Variants of a minibinder against a Stenotrophomonas Arc family DNA-binding protein

The starting design is a 70-residue minibinder with two helices, and it has no reliably predicted placement on its target, an Arc family DNA-binding protein from Stenotrophomonas. All structures and binding outcomes here come from a structure prediction model, not from measurement.

Target sequence: MTQPDPIKSQLRIPASLHQRLVEATAETGRSMNAEIVHRLEGSFDEAMDSDALLKSNLVIFQLAAELTRYNPNALDIVSGMITRLFDDAAVKARVHALADGGDEIASMARDMAVKRLPGILAEVVEKMNSIDDDEPAKP

Starting design: SPEKRKAKKKIKVVEDALEELEDMKEELEELYEMAGGNSELHESINDRIMNAINVVKFLIKEAEKIRLAR

This is the structural model for those sequences.
Amino acid sequence: MTQPDPIKSQLRIPASLHQRLVEATAETGRSMNAEIVHRLEGSFDEAMDSDALLKSNLVIFQLAAELTRYNPNALDIVSGMITRLFDDAAVKARVHALADGGDEIASMARDMAVKRLPGILAEVVEKMNSIDDDEPAKP
Amino acid sequence: SPEKRKAKKKIKVVEDALEELEDMKEELEELYEMAGGNSELHESINDRIMNAINVVKFLIKEAEKIRLAR
């Protein structure tokens, strides 16, 4: 039990957003402060996941784009696969909830999905850029 | 041809990445067994890894077609 005391802050919240928070508190049963804290914590976790998924998508699109010069259908096929791979918000929510609860298996699985998979694909891009730099295109 | 040489080098890079992805899938299967079985979370992560493997396998096949067509 080493958590510091909460920090007090004042916020100005647009009226429409405040109403959405009021409606959420009625549904969840949390106080307004607890609802805001919960959503801010999730927002930081979701932003990290979104950035990692974006980088993975960009790497896969770059590979598909290079192959499209040889097969014009490659980009369409890969786009469909990427959509299924990285468009599952429910998986992200479950992974975060279990890992935040201390589940070791979920934490390791999150690491695979968020860190290791994008890292492998980013390394592919770096190596492919090295190949292109060493052999400039020439007719 | 320069295009064939680039494709061959790129195939090697993608084959190496495929091996790393398959290793990662084996690690996930070991975690699944340690957890005592049936978890929707592990199936969903496995689907993400399998989709990445399938994209890589598709890119290898397309690059092979280019290498063999000439």

Each trial edits the best design so far, called the parent, and is compared with it.

1. I66M scores about level with the parent and is not kept. Binder position 66 lies near the end of helix 2, but neither version settles on the target, so there are no dependable contacts to compare.

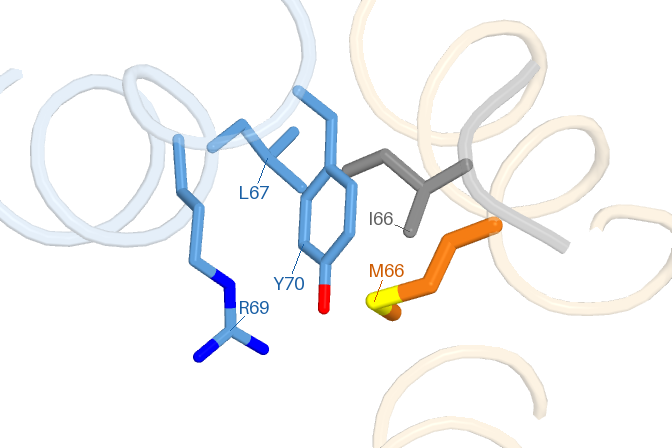
I66M, with the old side chain in gray, the new one in orange, and target Leu67, Arg69 and Tyr70 in blue. Dashes in these pictures mark polar contacts in a single prediction; a bond that most other predictions lack is treated as absent in the text.

2. V13I is predicted to be tolerated, with no gain, and the parent stays. This helix 1 side chain grows by one carbon, and the binder's placement remains uncertain.

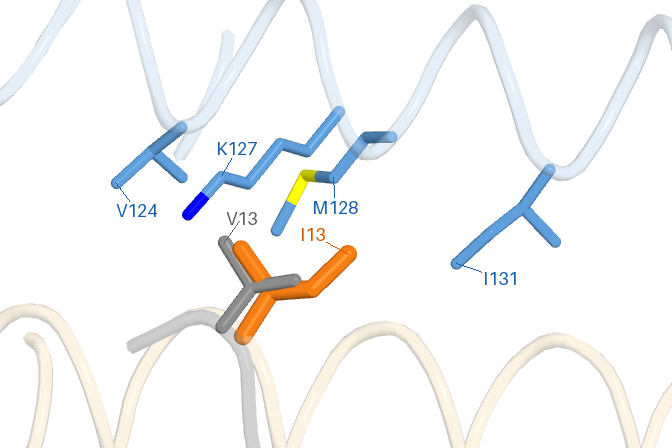
V13I with target Val124, Lys127, Met128 and Ile131.

3. A52L makes no appreciable difference to predicted binding and is dropped. A larger hydrophobic side chain midway along helix 2 is not enough to define a binding mode.

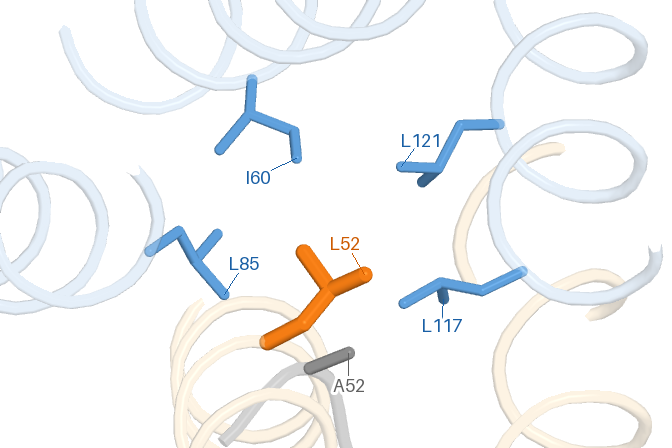
A52L with target Ile60, Leu85, Leu117 and Leu121.

4. K6R is expected neither to help nor to hurt. It preserves a positive charge early in helix 1, and neither version docks convincingly. The starting design remains the parent.

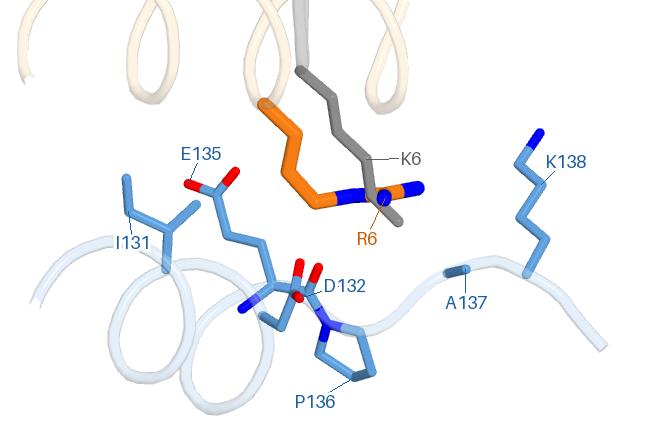
K6R with target Ile131, Asp132 and Glu135.

5. P2I, K6L and I45V together give a better predicted binder, and all three are carried forward. The binder now has a defined position. Its Val45, in helix 2, rests against target Ala109 and Ala113. In helix 1, its Leu6 only grazes target Ile131, and its Ile2 makes no consistent contact. The smaller valine may let the helix lie closer to the target's alanine patch, but no trial separates the three edits.

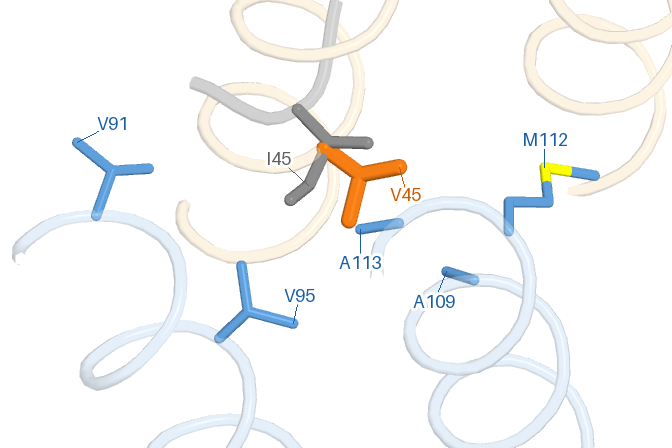
I45V with target Val91, Val95, Ala109, Met112 and Ala113.

6. L41E scores below the parent and is discarded. Binder Leu41, early in helix 2, nestles among target Val95, Leu98, Ala99, Ala106 and Ala109. With glutamate, the binder's placement becomes uncertain, probably because this nonpolar pocket cannot compensate a charged group for the water it loses.

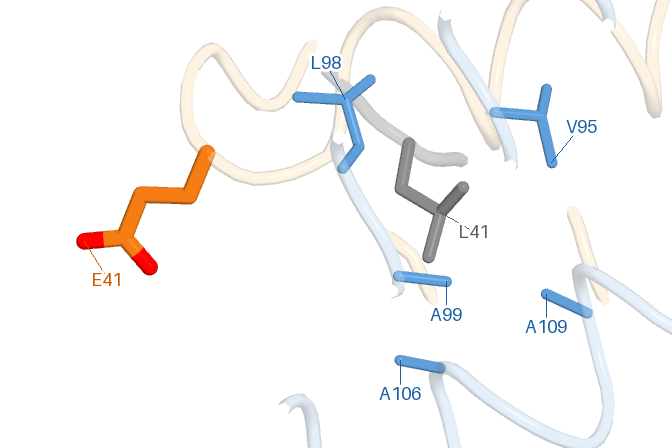
L41E, overlaid on the parent's pose, with target Val95, Leu98, Ala99, Ala106 and Ala109.

7. K10Y is predicted to be severely damaging, so the parent stands. Binder Lys10, in helix 1, forms salt bridges with target Glu66 and Asp132 and lies against target Met128. The variant has no dependable pose. Tyrosine could offer nonpolar contact, but it lacks the positive charge that seems to suit these acidic neighbors.

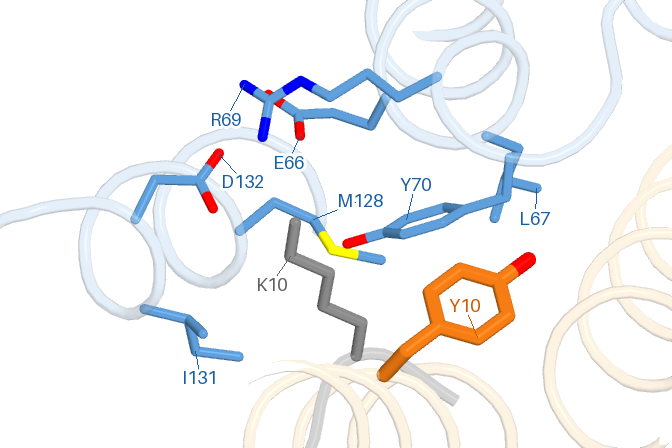
K10Y, overlaid on the parent's pose, with target Glu66, Met128 and Asp132.

8. K10Q, V13L and A63I yield a far poorer predicted binder, and none is kept. In the parent, Lys10 makes its salt bridges, Val13 meets target Val124 and Lys127, and Ala63 in helix 2 brushes target Leu67. The variant no longer docks clearly. Losing the lysine's charge is a plausible cause, though added bulk at the other two positions may contribute.

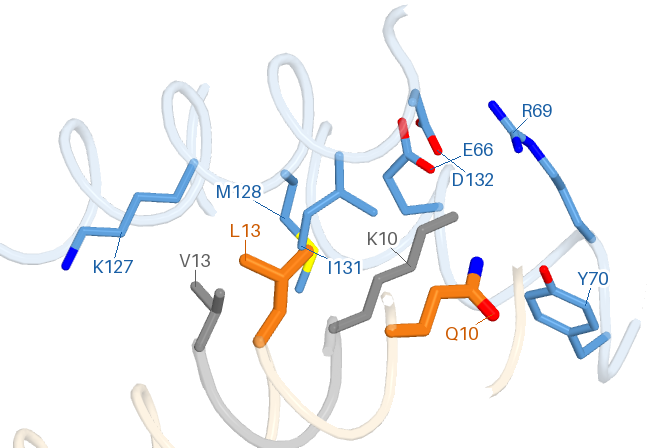
K10Q and V13L, overlaid on the parent's pose, with target Glu66, Lys127, Met128 and Asp132.

9. K9Y, A17W and V55Y score far below the parent and are set aside. On the parent's helix 1, Lys9 leans on target Ile131, and Ala17 lightly touches target Ile120 and Val124. On its helix 2, Val55 contacts target Ile60 and Met81. The variant cannot be placed reliably. Three new aromatic side chains may crowd the interface, but their individual effects are unknown.

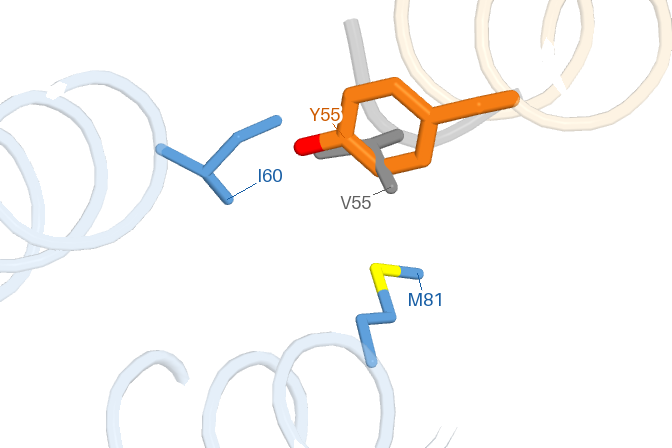
V55Y, overlaid on the parent's pose, with target Ile60 and Met81.

10. L41D is expected to hurt badly and is rejected. Binder Leu41 again gives way to an acid in the pocket around target Leu98 and Ala106, and the defined pose again disappears. Aspartate fares worse than glutamate did, perhaps because its shorter chain offers even less nonpolar surface and less freedom to turn the charge toward water.

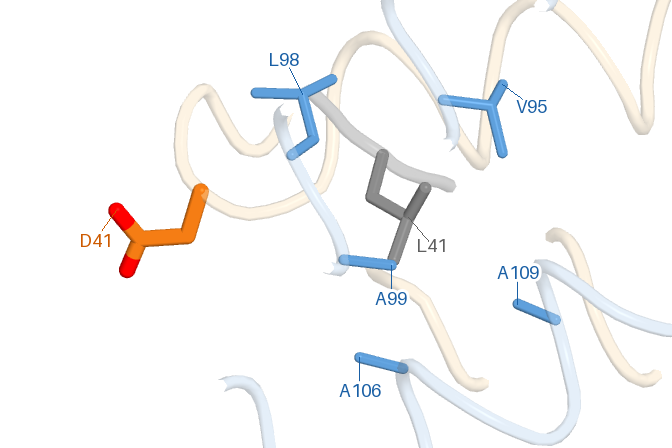
L41D, overlaid on the parent's pose, with target Val95, Leu98, Ala99, Ala106 and Ala109.

11. K10N makes a much poorer predicted binder, and the parent is unchanged. Short, neutral asparagine cannot reproduce the salt bridges from binder Lys10 to target Glu66 and Asp132, and no clear placement emerges. Both a large and a small neutral replacement are costly alone, suggesting that this position needs charge, probably along with reach.

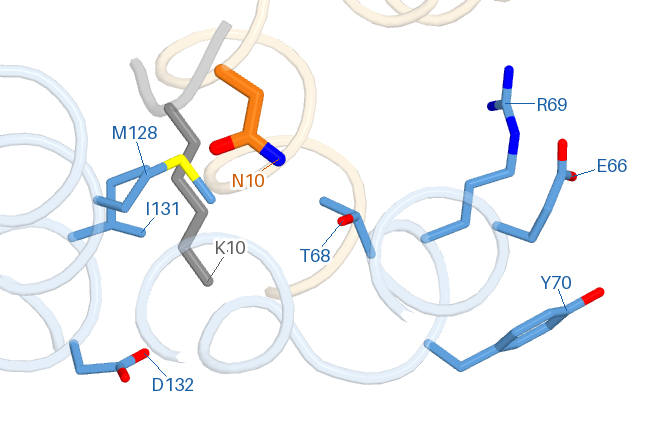
K10N with target Glu66, Met128, Ile131 and Asp132.

12. K10F, E20F and V45R are predicted to be strongly damaging as a set and are dropped. The parent's Glu20, in helix 1, contacts target Ile120 but sits near the like charge of target Glu123. Any relief from removing that repulsion seems outweighed: the binder also loses the Lys10 salt bridges and gains a long, charged arginine where its Val45 met target Ala109 and Ala113. Its position becomes unresolved, and no single edit can be blamed.

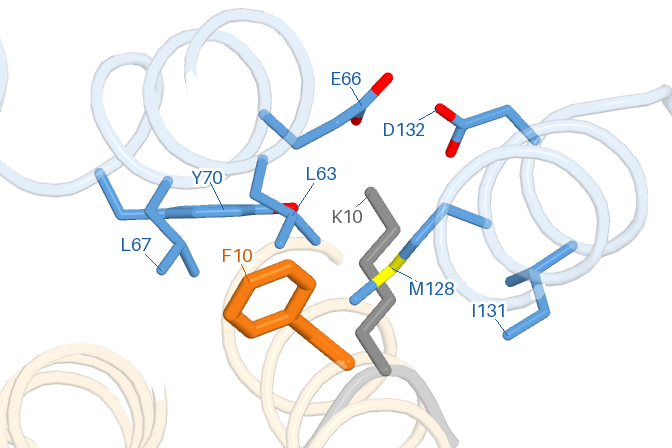
K10F, overlaid on the parent's pose, with target Glu66, Met128 and Asp132.

13. E20D, L31Q and A52E score far below the parent, which is retained. Before the edits, binder Glu20 touches target Ile120, binder Leu31 in helix 1 meets target Met108, and binder Ala52 lies against target Leu117. Afterward, there is no trustworthy pose. Each edit presents a more polar side chain to a hydrophobic partner, which may explain their joint cost.

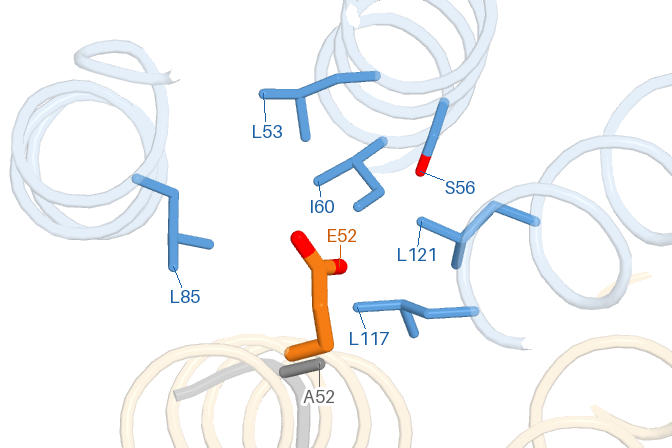
A52E with target Ile60, Leu85, Leu117 and Leu121.

14. V14L is predicted to be highly advantageous, and the variant becomes the parent. Binder Val14, in helix 1, only skims target Leu63, Val124 and Met128, whereas leucine packs against target Leu75 and Met128. The longer side chain appears to fill hydrophobic space that valine leaves open. Nearby, binder Glu3 gains contact with target Pro72, binder Arg5 forms a salt bridge with target Glu135, and binder Lys10 reaches target Leu75.

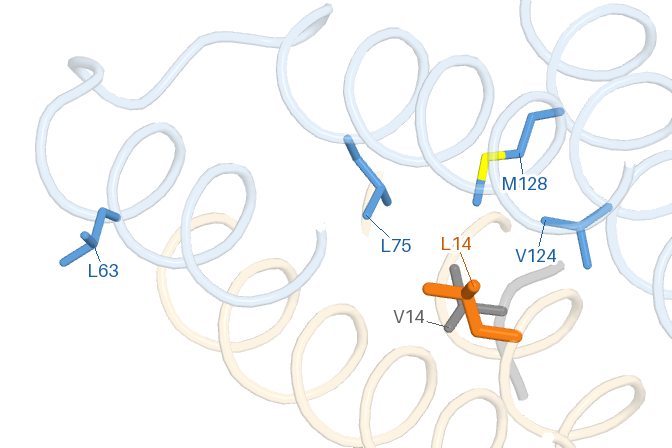
V14L with target Leu63, Leu75, Val124 and Met128.

15. V56Y scores above the parent and is carried forward. Binder Val56, in helix 2, scarcely reaches target Leu121, while tyrosine lies against both Leu121 and Val124, probably covering more of that nonpolar patch. Binder Arg48 and Val55 gain contacts with target Phe86 and Phe61, respectively. Binder Leu14, Leu31 and Ala52 lose theirs with target Leu75, Ile105 and Phe86, respectively, so the benefit may also reflect a wider adjustment.

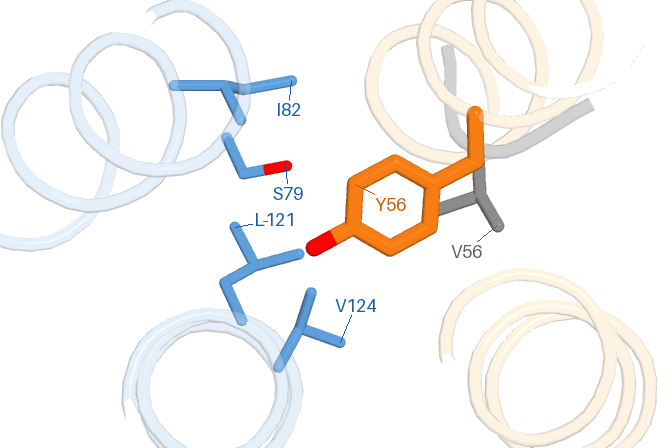
V56Y with target Ser79, Ile82, Leu121 and Val124.

16. V55I is predicted to be tolerated but no better, and it is not adopted. Either side chain contacts target Phe61 and Ile82, so valine seems sufficient. Binder Ala52 regains target Phe86 and binder Tyr56 reaches target Ile82, yet these added contacts bring no evident advantage.

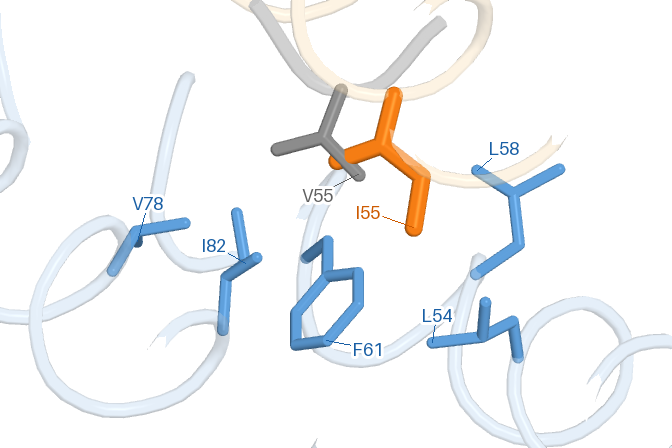
V55I with target Leu58, Phe61, Val78 and Ile82.

17. M34G scores about the same as the parent, which stays. Binder Met34, late in helix 1, has only a glancing contact with target Ile105, and glycine has no steady partner. Binder Ala35 also loses touch with Ile105, suggesting that this edge of the interface contributes little.

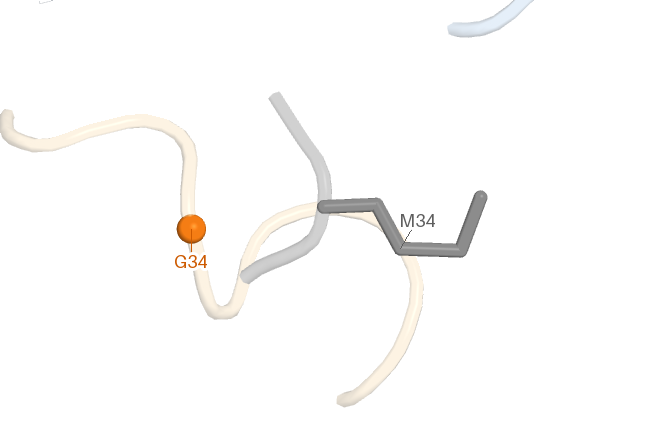
M34G, with the parent overlaid on the variant's pose and no target residue near enough to draw.

The best design overall comes from trial 15 and carries P2I, K6L, V14L, I45V and V56Y. It is a far better predicted binder than the start, with a confidently modelled interface.

Final design: SIEKRLAKKKIKVLEDALEELEDMKEELEELYEMAGGNSELHESVNDRIMNAINVYKFLIKEAEKIRLAR

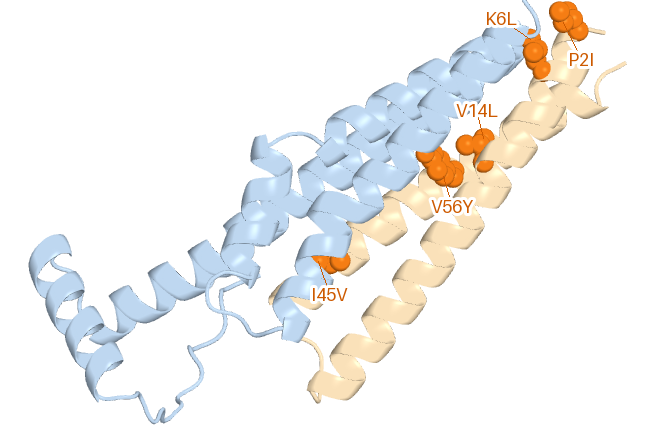
The final complex, with the target in pale blue, the binder in pale orange, and side chains that differ from the start as orange spheres.

Against this target, the predictions favor a long hydrophobic face across both binder helices, supported by salt bridges. The clearest gains come from larger side chains at two loosely packed positions: Leu14 against target Met128, and Tyr56 against target Leu121 and Val124. Leucine suits binder position 41, in the pocket around target Leu98 and Ala106. Compact Val45 fits target Ala109 and Ala113, although it is tested only alongside other edits. Binder position 55 accepts valine or isoleucine, and position 34 can lose its side chain. Binder Met24, Leu28, Phe58 and Leu59 also line the modelled interface but are never varied.

The predictions also favor a long, positive side chain at binder position 10. In the final model, Lys10 pairs with target Asp76 and Asp132, so it keeps acidic partners even as Asp76 replaces Glu66. Binder Lys9, Glu27 and Glu40 add salt bridges to target Glu135, Arg116 and Arg94, respectively.

The changes to avoid, on these predictions, are neutral replacements for Lys10 and acids at position 41. Grouped edits also caution against placing polar residues opposite the target's hydrophobic surface or adding several bulky aromatics at once.